# Editing a nanobody against a PIN domain nuclease

The surface covered by this nanobody lies on a PIN domain nuclease from the DPANN group. It combines a largely hydrophobic helical patch, a charged loop and neighboring stretches of strand.

Target sequence: MENNICLDTDFLVAFLRNDPEAVQWIKQNEEKCTLATTTINLFELHHGAAKSNKKEQNKEKVNQLGQRLIQLTLSAKSAEKAGELLAHLEKTGQPIHIKDILIGSITLAEGFAVKTNNKKHFERIDGLNVL

Starting nanobody: QVQLVESGGGLVQAGGSLRLSCAASGRTFQQYAYGWFRQAPGKEREFVAAIGSLLGSTYYADSVKGRFTISRDNAKNTVYLQMNSLKPEDTAVYYCAAAQRNRGSIRDPDAYPYWGQGTQVTVSS

Residues are numbered sequentially along each chain, not by an antibody scheme. All structures and binding changes here were computed from modelled interfaces, and none was measured.

At the start, the binder's CDR2 laid L54 and L55 against the helical patch around target F15 and I26. CDR3 followed the target's E30–L35 segment and reached across to Q67–I70. Each mutant was compared with the parent, meaning the best design up to that point.

## 1. I106V

If I106V was introduced into the binder, binding was predicted to weaken. Valine, one carbon shorter, kept this CDR3 position's backbone hydrogen bond and packing with target E31. However, binder R107 stopped packing on E31, N102 stopped packing on target L35, and R101 lost its bond to the target's L69 backbone. The smaller side chain may have supported the loop less well.

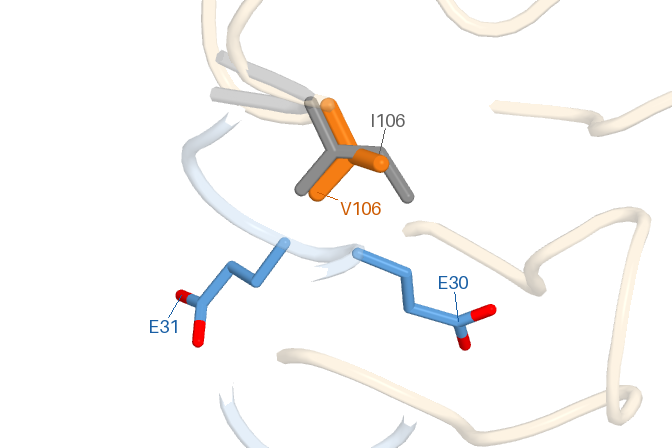
I106V beside target E30 and E31, with the old side chain gray, the new one orange and target residues blue. In every panel, a dashed line is a polar contact in that particular model; the text counts only contacts that most of the models share.

## 2. S57F and N102S

With S57F and N102S, the modelled association deteriorated sharply, and no reliable pose emerged. Binder S57 in CDR2 had only grazed target K27 and E30, whereas N102 in CDR3 had hydrogen-bonded to the backbone of target E30 and L35. Either added bulk at 57 or shorter reach at 102 could have been responsible.

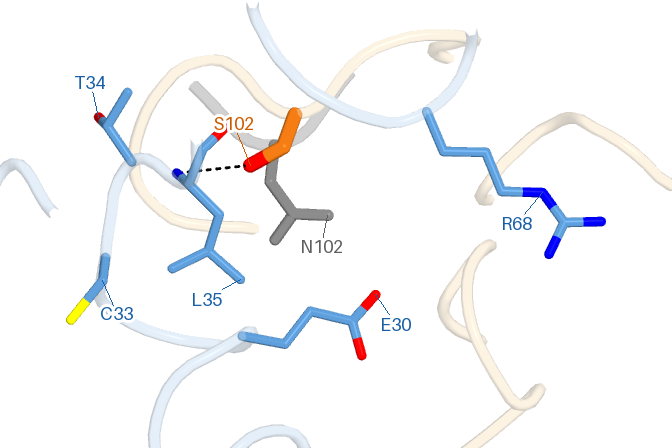
N102S near target E30, T34 and L35.

## 3. Q100R

The predicted affinity conferred by Q100R trailed that of the parent. The CDR3 glutamine had brushed target Q67 and R68, and arginine formed a hydrogen bond to Q67. Meanwhile, binder S105 lost its bond to the target's E31 backbone, so the local gain apparently came at a cost farther along the loop.

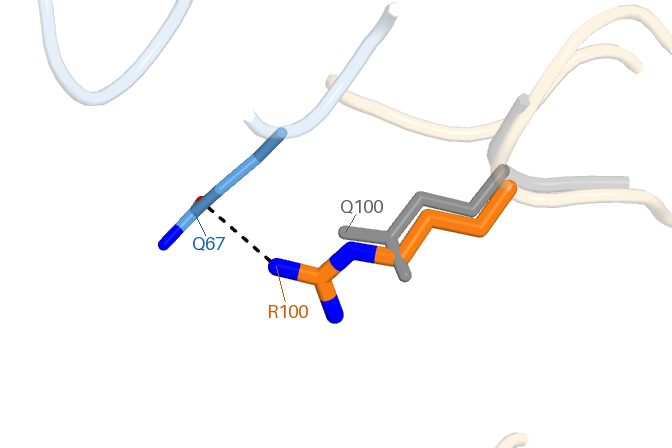
Q100R beside target Q67.

## 4. T28G and R103P

Our calculations indicated that T28G with R103P disfavored complex formation, though the mutant's pose was uncertain. Binder T28 in CDR1 had made no lasting contact, while R103 in CDR3 had packed against target I70. Proline would shorten that side chain and constrain the backbone, but its effect was not separated from the glycine's.

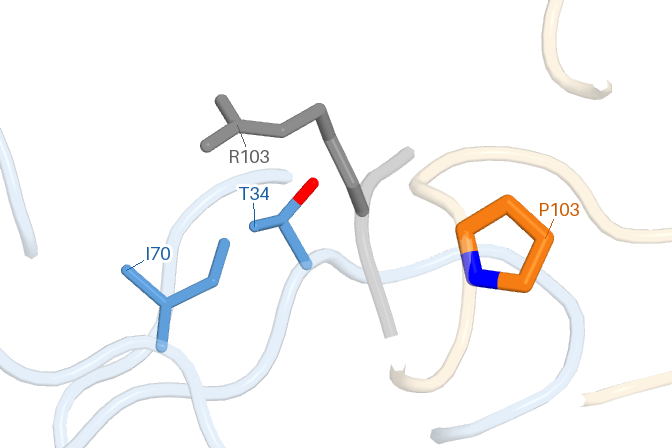
R103P near target T34 and I70.

## 5. L54S and S105N

If L54S and S105N were introduced, predicted binding fell steeply, and the binder could not be placed with confidence. Binder L54 had rested on target I26 and R68, and S105 had bonded to the target's E31 backbone and packed against K32. Serine at 54 would give up hydrophobic contact, although the larger asparagine at 105 may also have interfered.

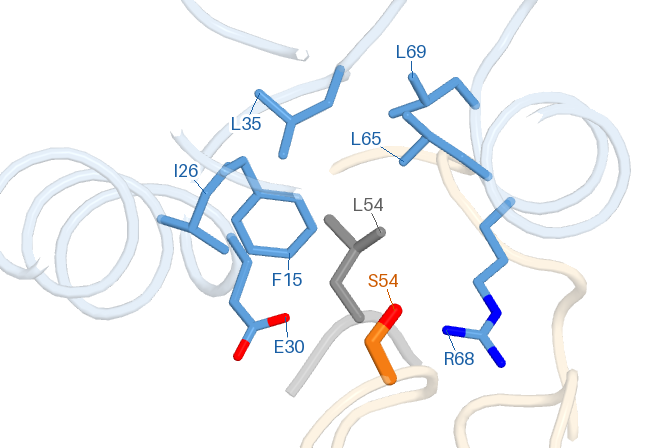
L54S, laid onto the parent's pose, near target F15, I26 and R68.

## 6. S53G and G104Y

With S53G and G104Y, the computed association seemed much poorer and lacked a dependable pose. Binder S53 in CDR2 had scarcely met target E30 and R68, while G104 in CDR3 had hydrogen-bonded through its backbone to target T34. A tyrosine might have crowded this close approach, or the new glycine might have loosened CDR2.

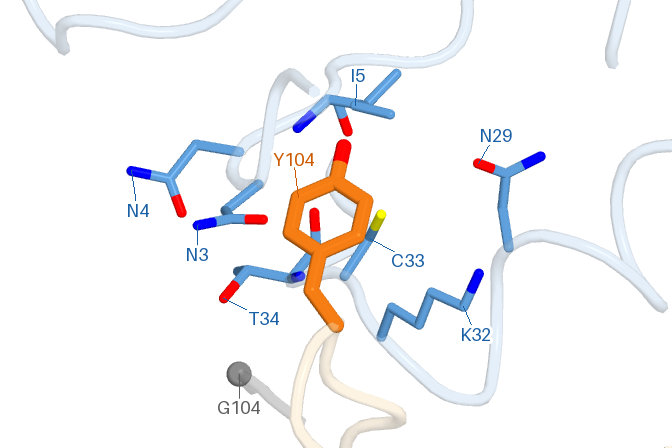
G104Y, laid onto the parent's pose, near target K32, C33 and T34.

## 7. L55F and R101N

The affinity expected from L55F and R101N fell far below the parent's, with no trustworthy pose. Binder L55 had nestled against target F15, V23, I26 and K27. In CDR3, R101 had bonded to the backbone of target Q67 and L69 and packed on L69 and I70. Phenylalanine may have fitted the patch badly, or asparagine may have been too short.

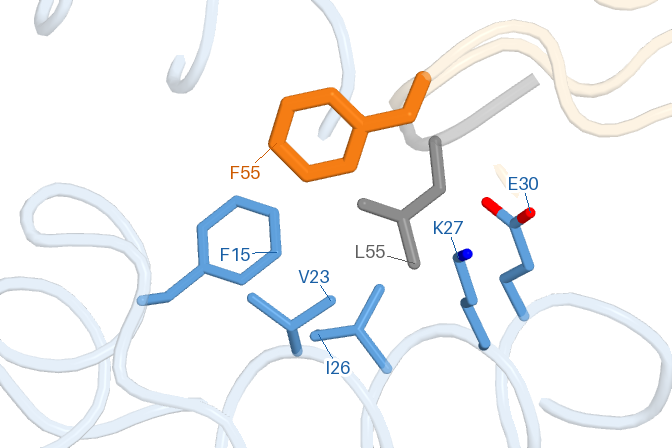
L55F against target F15, V23, I26 and K27.

## 8. Y59L and S105E

Our calculations indicated that Y59L with S105E strongly disfavored the complex and left its geometry unresolved. Binder Y59 in CDR2 had hydrogen-bonded to target E30 and packed on E30 and E31. Leucine lacks the hydroxyl for that bond, and glutamate at 105 would bring negative charge toward an already acidic spot. Either could have mattered.

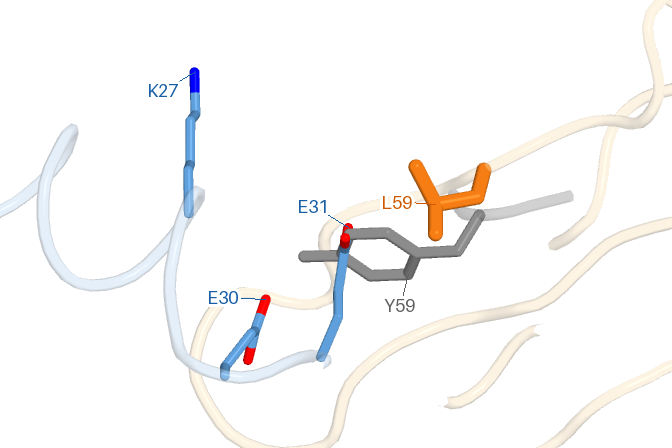
Y59L near target K27, E30 and E31.

## 9. R101Y

If R101Y was introduced, predicted binding stayed about the same. Tyrosine gave up arginine's backbone hydrogen bonds and packed against target R68, L69 and I70. Binder Q100 picked up a bond to the target's Q67 backbone, while N102 ceased packing on target L35. Gains and losses seemed to cancel, and the starting design remained the parent.

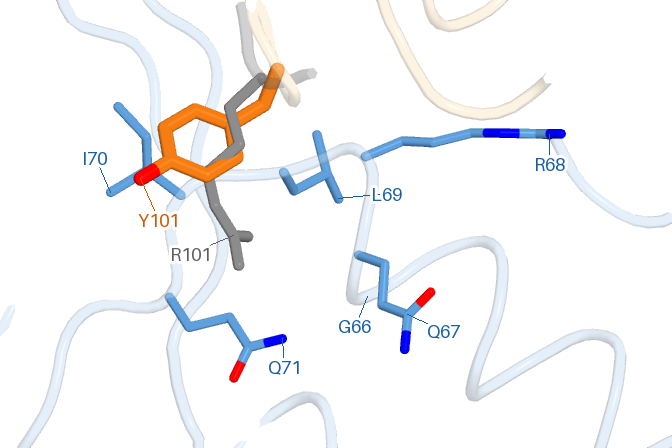
R101Y beside target R68, L69 and I70.

## 10. Q30G and N102L

With Q30G and N102L, the modelled association improved, and this mutant became the parent. Binder Q30 in CDR1 had made no persistent contact, and glycine only skimmed target Q67 and R68. Its neighbor, binder Q31, now paired backbones with target Q67, bonded to the L69 backbone and packed on L69. At 102, leucine traded asparagine's contacts with target E30 and L35 for a backbone hydrogen bond to T34.

CDR2 lost some contacts: binder L54 with target R68, L55 with V23, and Y59's hydrogen bond to E30. The spread of changes suggested that the binder had settled differently, and neither edit could be credited alone.

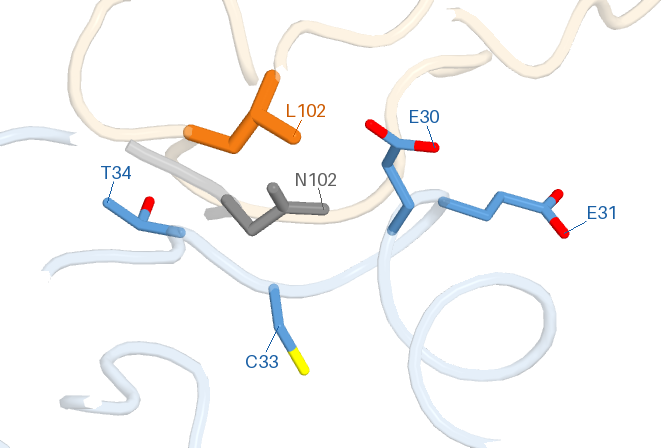
N102L near target E30, C33 and T34, with the old binder laid onto the new pose.

## 11. G104A

The predicted affinity conferred by G104A roughly equalled the parent's, so the edit was not kept. In this parent, binder G104 lay only loosely against target E31 and K32, and alanine just grazed E31. There appeared to be room for a methyl group, but little for it to grip.

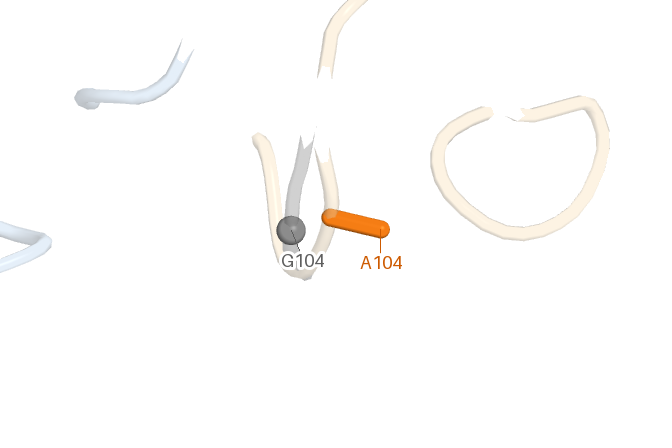
G104A, with no target residue close enough to be drawn.

## 12. R101H

Our calculations indicated that R101H was about neutral toward complex formation, and the parent stood. Binder R101 by now packed on target T34 and F112 and formed a salt bridge with E110. Histidine dropped the bridge and packed on T34 and I70, while binder S57 gained packing on target E30. The charge pair therefore seemed replaceable.

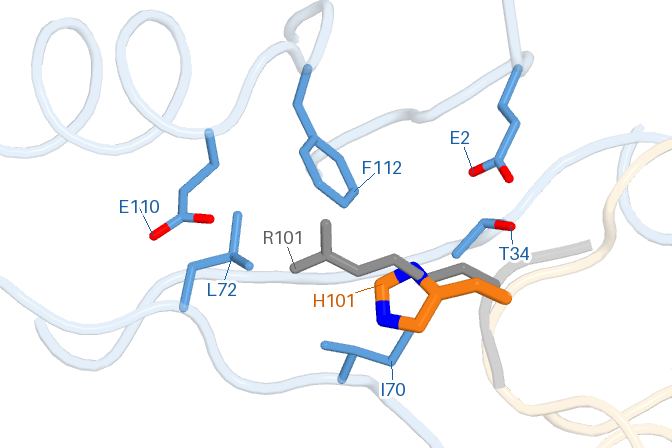
R101H among target T34, I70, E110 and F112.

## 13. G30W and S57N

If G30W and S57N were introduced, binding was expected to weaken greatly, and no convincing pose was found. Binder G30 had sat at the fringe of target Q67 and R68, and S57 had hydrogen-bonded to target E30. Tryptophan may have obstructed CDR1's approach, or asparagine may have spoiled the geometry of the serine's bond.

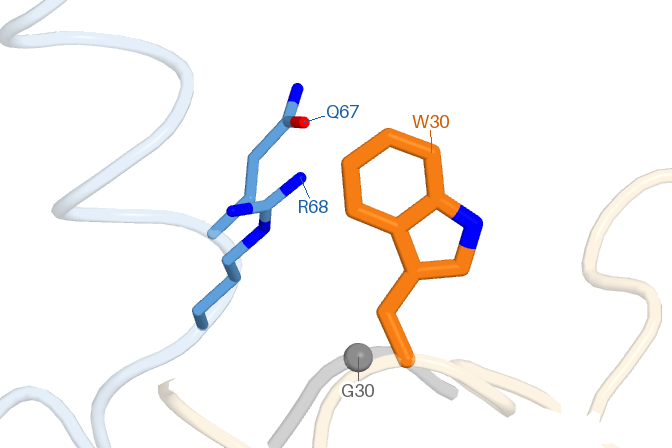
G30W near target Q67 and R68.

## 14. G104D and I106H

With G104D and I106H, the computed association deteriorated severely, leaving the pose in doubt. Binder G104 had lain near target E31 and K32, and I106 had packed on E31 and paired with its backbone. Aspartate might have been repelled by that glutamate, and histidine might have packed less well than an aliphatic side chain.

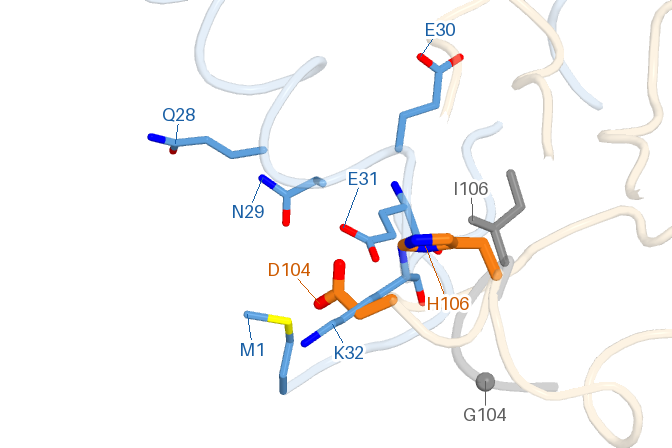
I106H and G104D, laid onto the parent's pose, near target E30, E31 and K32.

## 15. G30Y and G52R

The predicted affinity conferred by G30Y and G52R trailed the parent's by a wide margin. Both binder glycines had made only marginal contact. Tyrosine now packed on target Q67, and arginine, in CDR2, bonded to the backbone of target E30 and C33. Yet binder Q31 lost its backbone pairing with Q67, and S53 and L54 lost their backbone bonds to E30. The large side chains probably pushed both loops out of position.

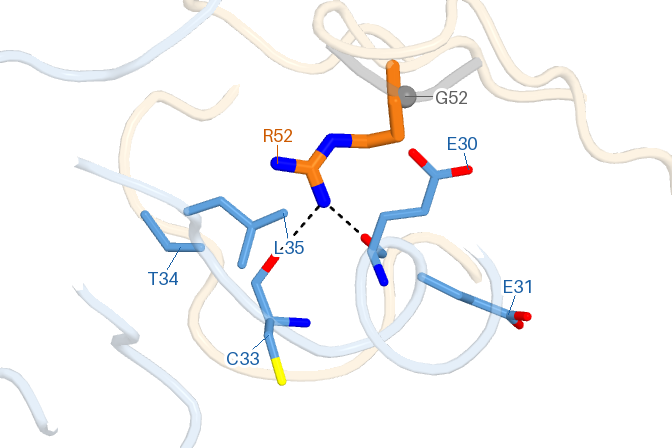
G52R beside target E30 and C33.

## 16. R101Y

Our calculations indicated that R101Y favored complex formation, and it was carried forward. Tyrosine surrendered the salt bridge to target E110, kept the packing on T34 and F112, and added I70. Its broad ring plausibly covered this largely nonpolar site better than arginine or the smaller histidine. The same edit had been neutral in mutant 9, where it faced a different set of target residues.

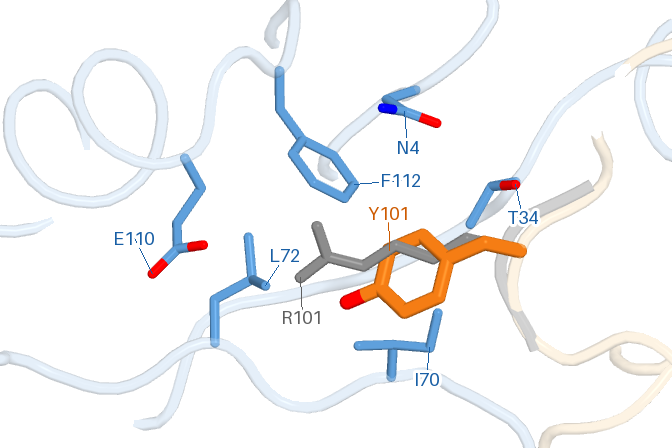
R101Y among target T34, I70, E110 and F112.

## 17. Q100R and I106L

If Q100R and I106L were introduced, binding was predicted to improve, and the pair entered the parent. Arginine packed on target I70 as glutamine had, and leucine preserved isoleucine's contacts with target E31. The gains lay between them: binder L102 packed on target K32 and C33, and S105 hydrogen-bonded to E31. CDR3 may have seated more snugly. Q100R alone had lowered predicted binding in the starting design, so either the new background or I106L could explain the difference.

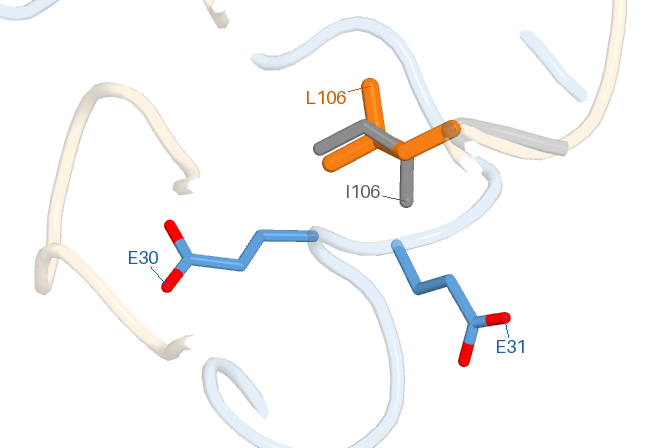
I106L beside target E30 and E31.

## 18. A99V and S105T

With A99V and S105T, the modelled association seemed to hold, and the parent was retained. Neither alanine nor valine at CDR3 position 99 made steady contact. Threonine at 105 lost serine's hydrogen bond to target E31 and only brushed E31 and K32. The contacts did not explain why that loss cost so little.

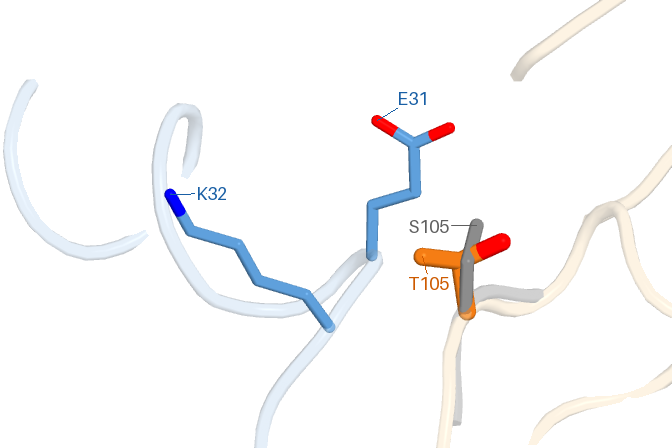
S105T near target E31 and K32.

## What this target wants from a binder

The best design was mutant 17, carrying Q30G, Q100R, R101Y, N102L and I106L. It was predicted to bind far better than the start, with a confidently modelled interface.

Final nanobody: QVQLVESGGGLVQAGGSLRLSCAASGRTFGQYAYGWFRQAPGKEREFVAAIGSLLGSTYYADSVKGRFTISRDNAKNTVYLQMNSLKPEDTAVYYCAAARYLRGSLRDPDAYPYWGQGTQVTVSS

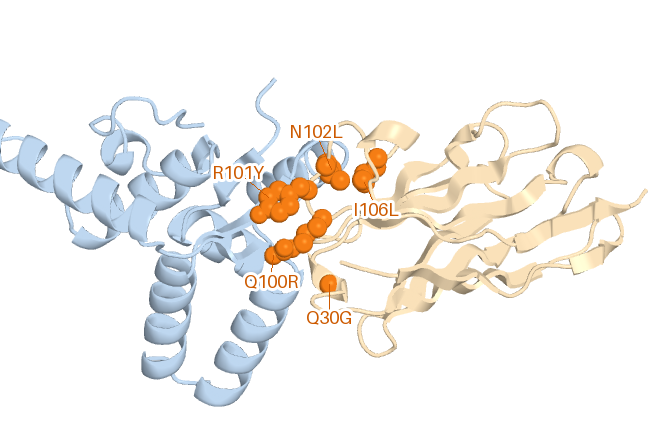
The final complex, with the target pale blue, the binder pale orange and side chains that differ from the start as orange spheres.

The predictions favored hydrophobic packing on either side of the target's acidic loop. Binder leucines 54 and 55 covered the patch around target F15 and I26, while tyrosine at 101 covered T34, I70 and F112, with R100 also resting on I70. Of these, the tyrosine was the one whose benefit was isolated.

In the loop, target E30 took hydrogen bonds from the binder's 54–57 backbone and the S57 side chain. Target E31 was held by packing from binder Y59 and L106, a hydrogen bond from S105 and a salt bridge from R107. Binder L102 lay along target K32–T34, and binder Q31 engaged the backbone at target Q67 and L69.

The predictions also favored keeping binder positions 30, 52, 57 and 104 small. They argued against valine at 106 and against acidic residues at 104 or 105. Apart from the valine, these cautions came from paired edits and remain tentative. Above all, the predictions discouraged new side-chain contacts made at the expense of existing hydrogen bonds involving the backbone, unless others formed in their place.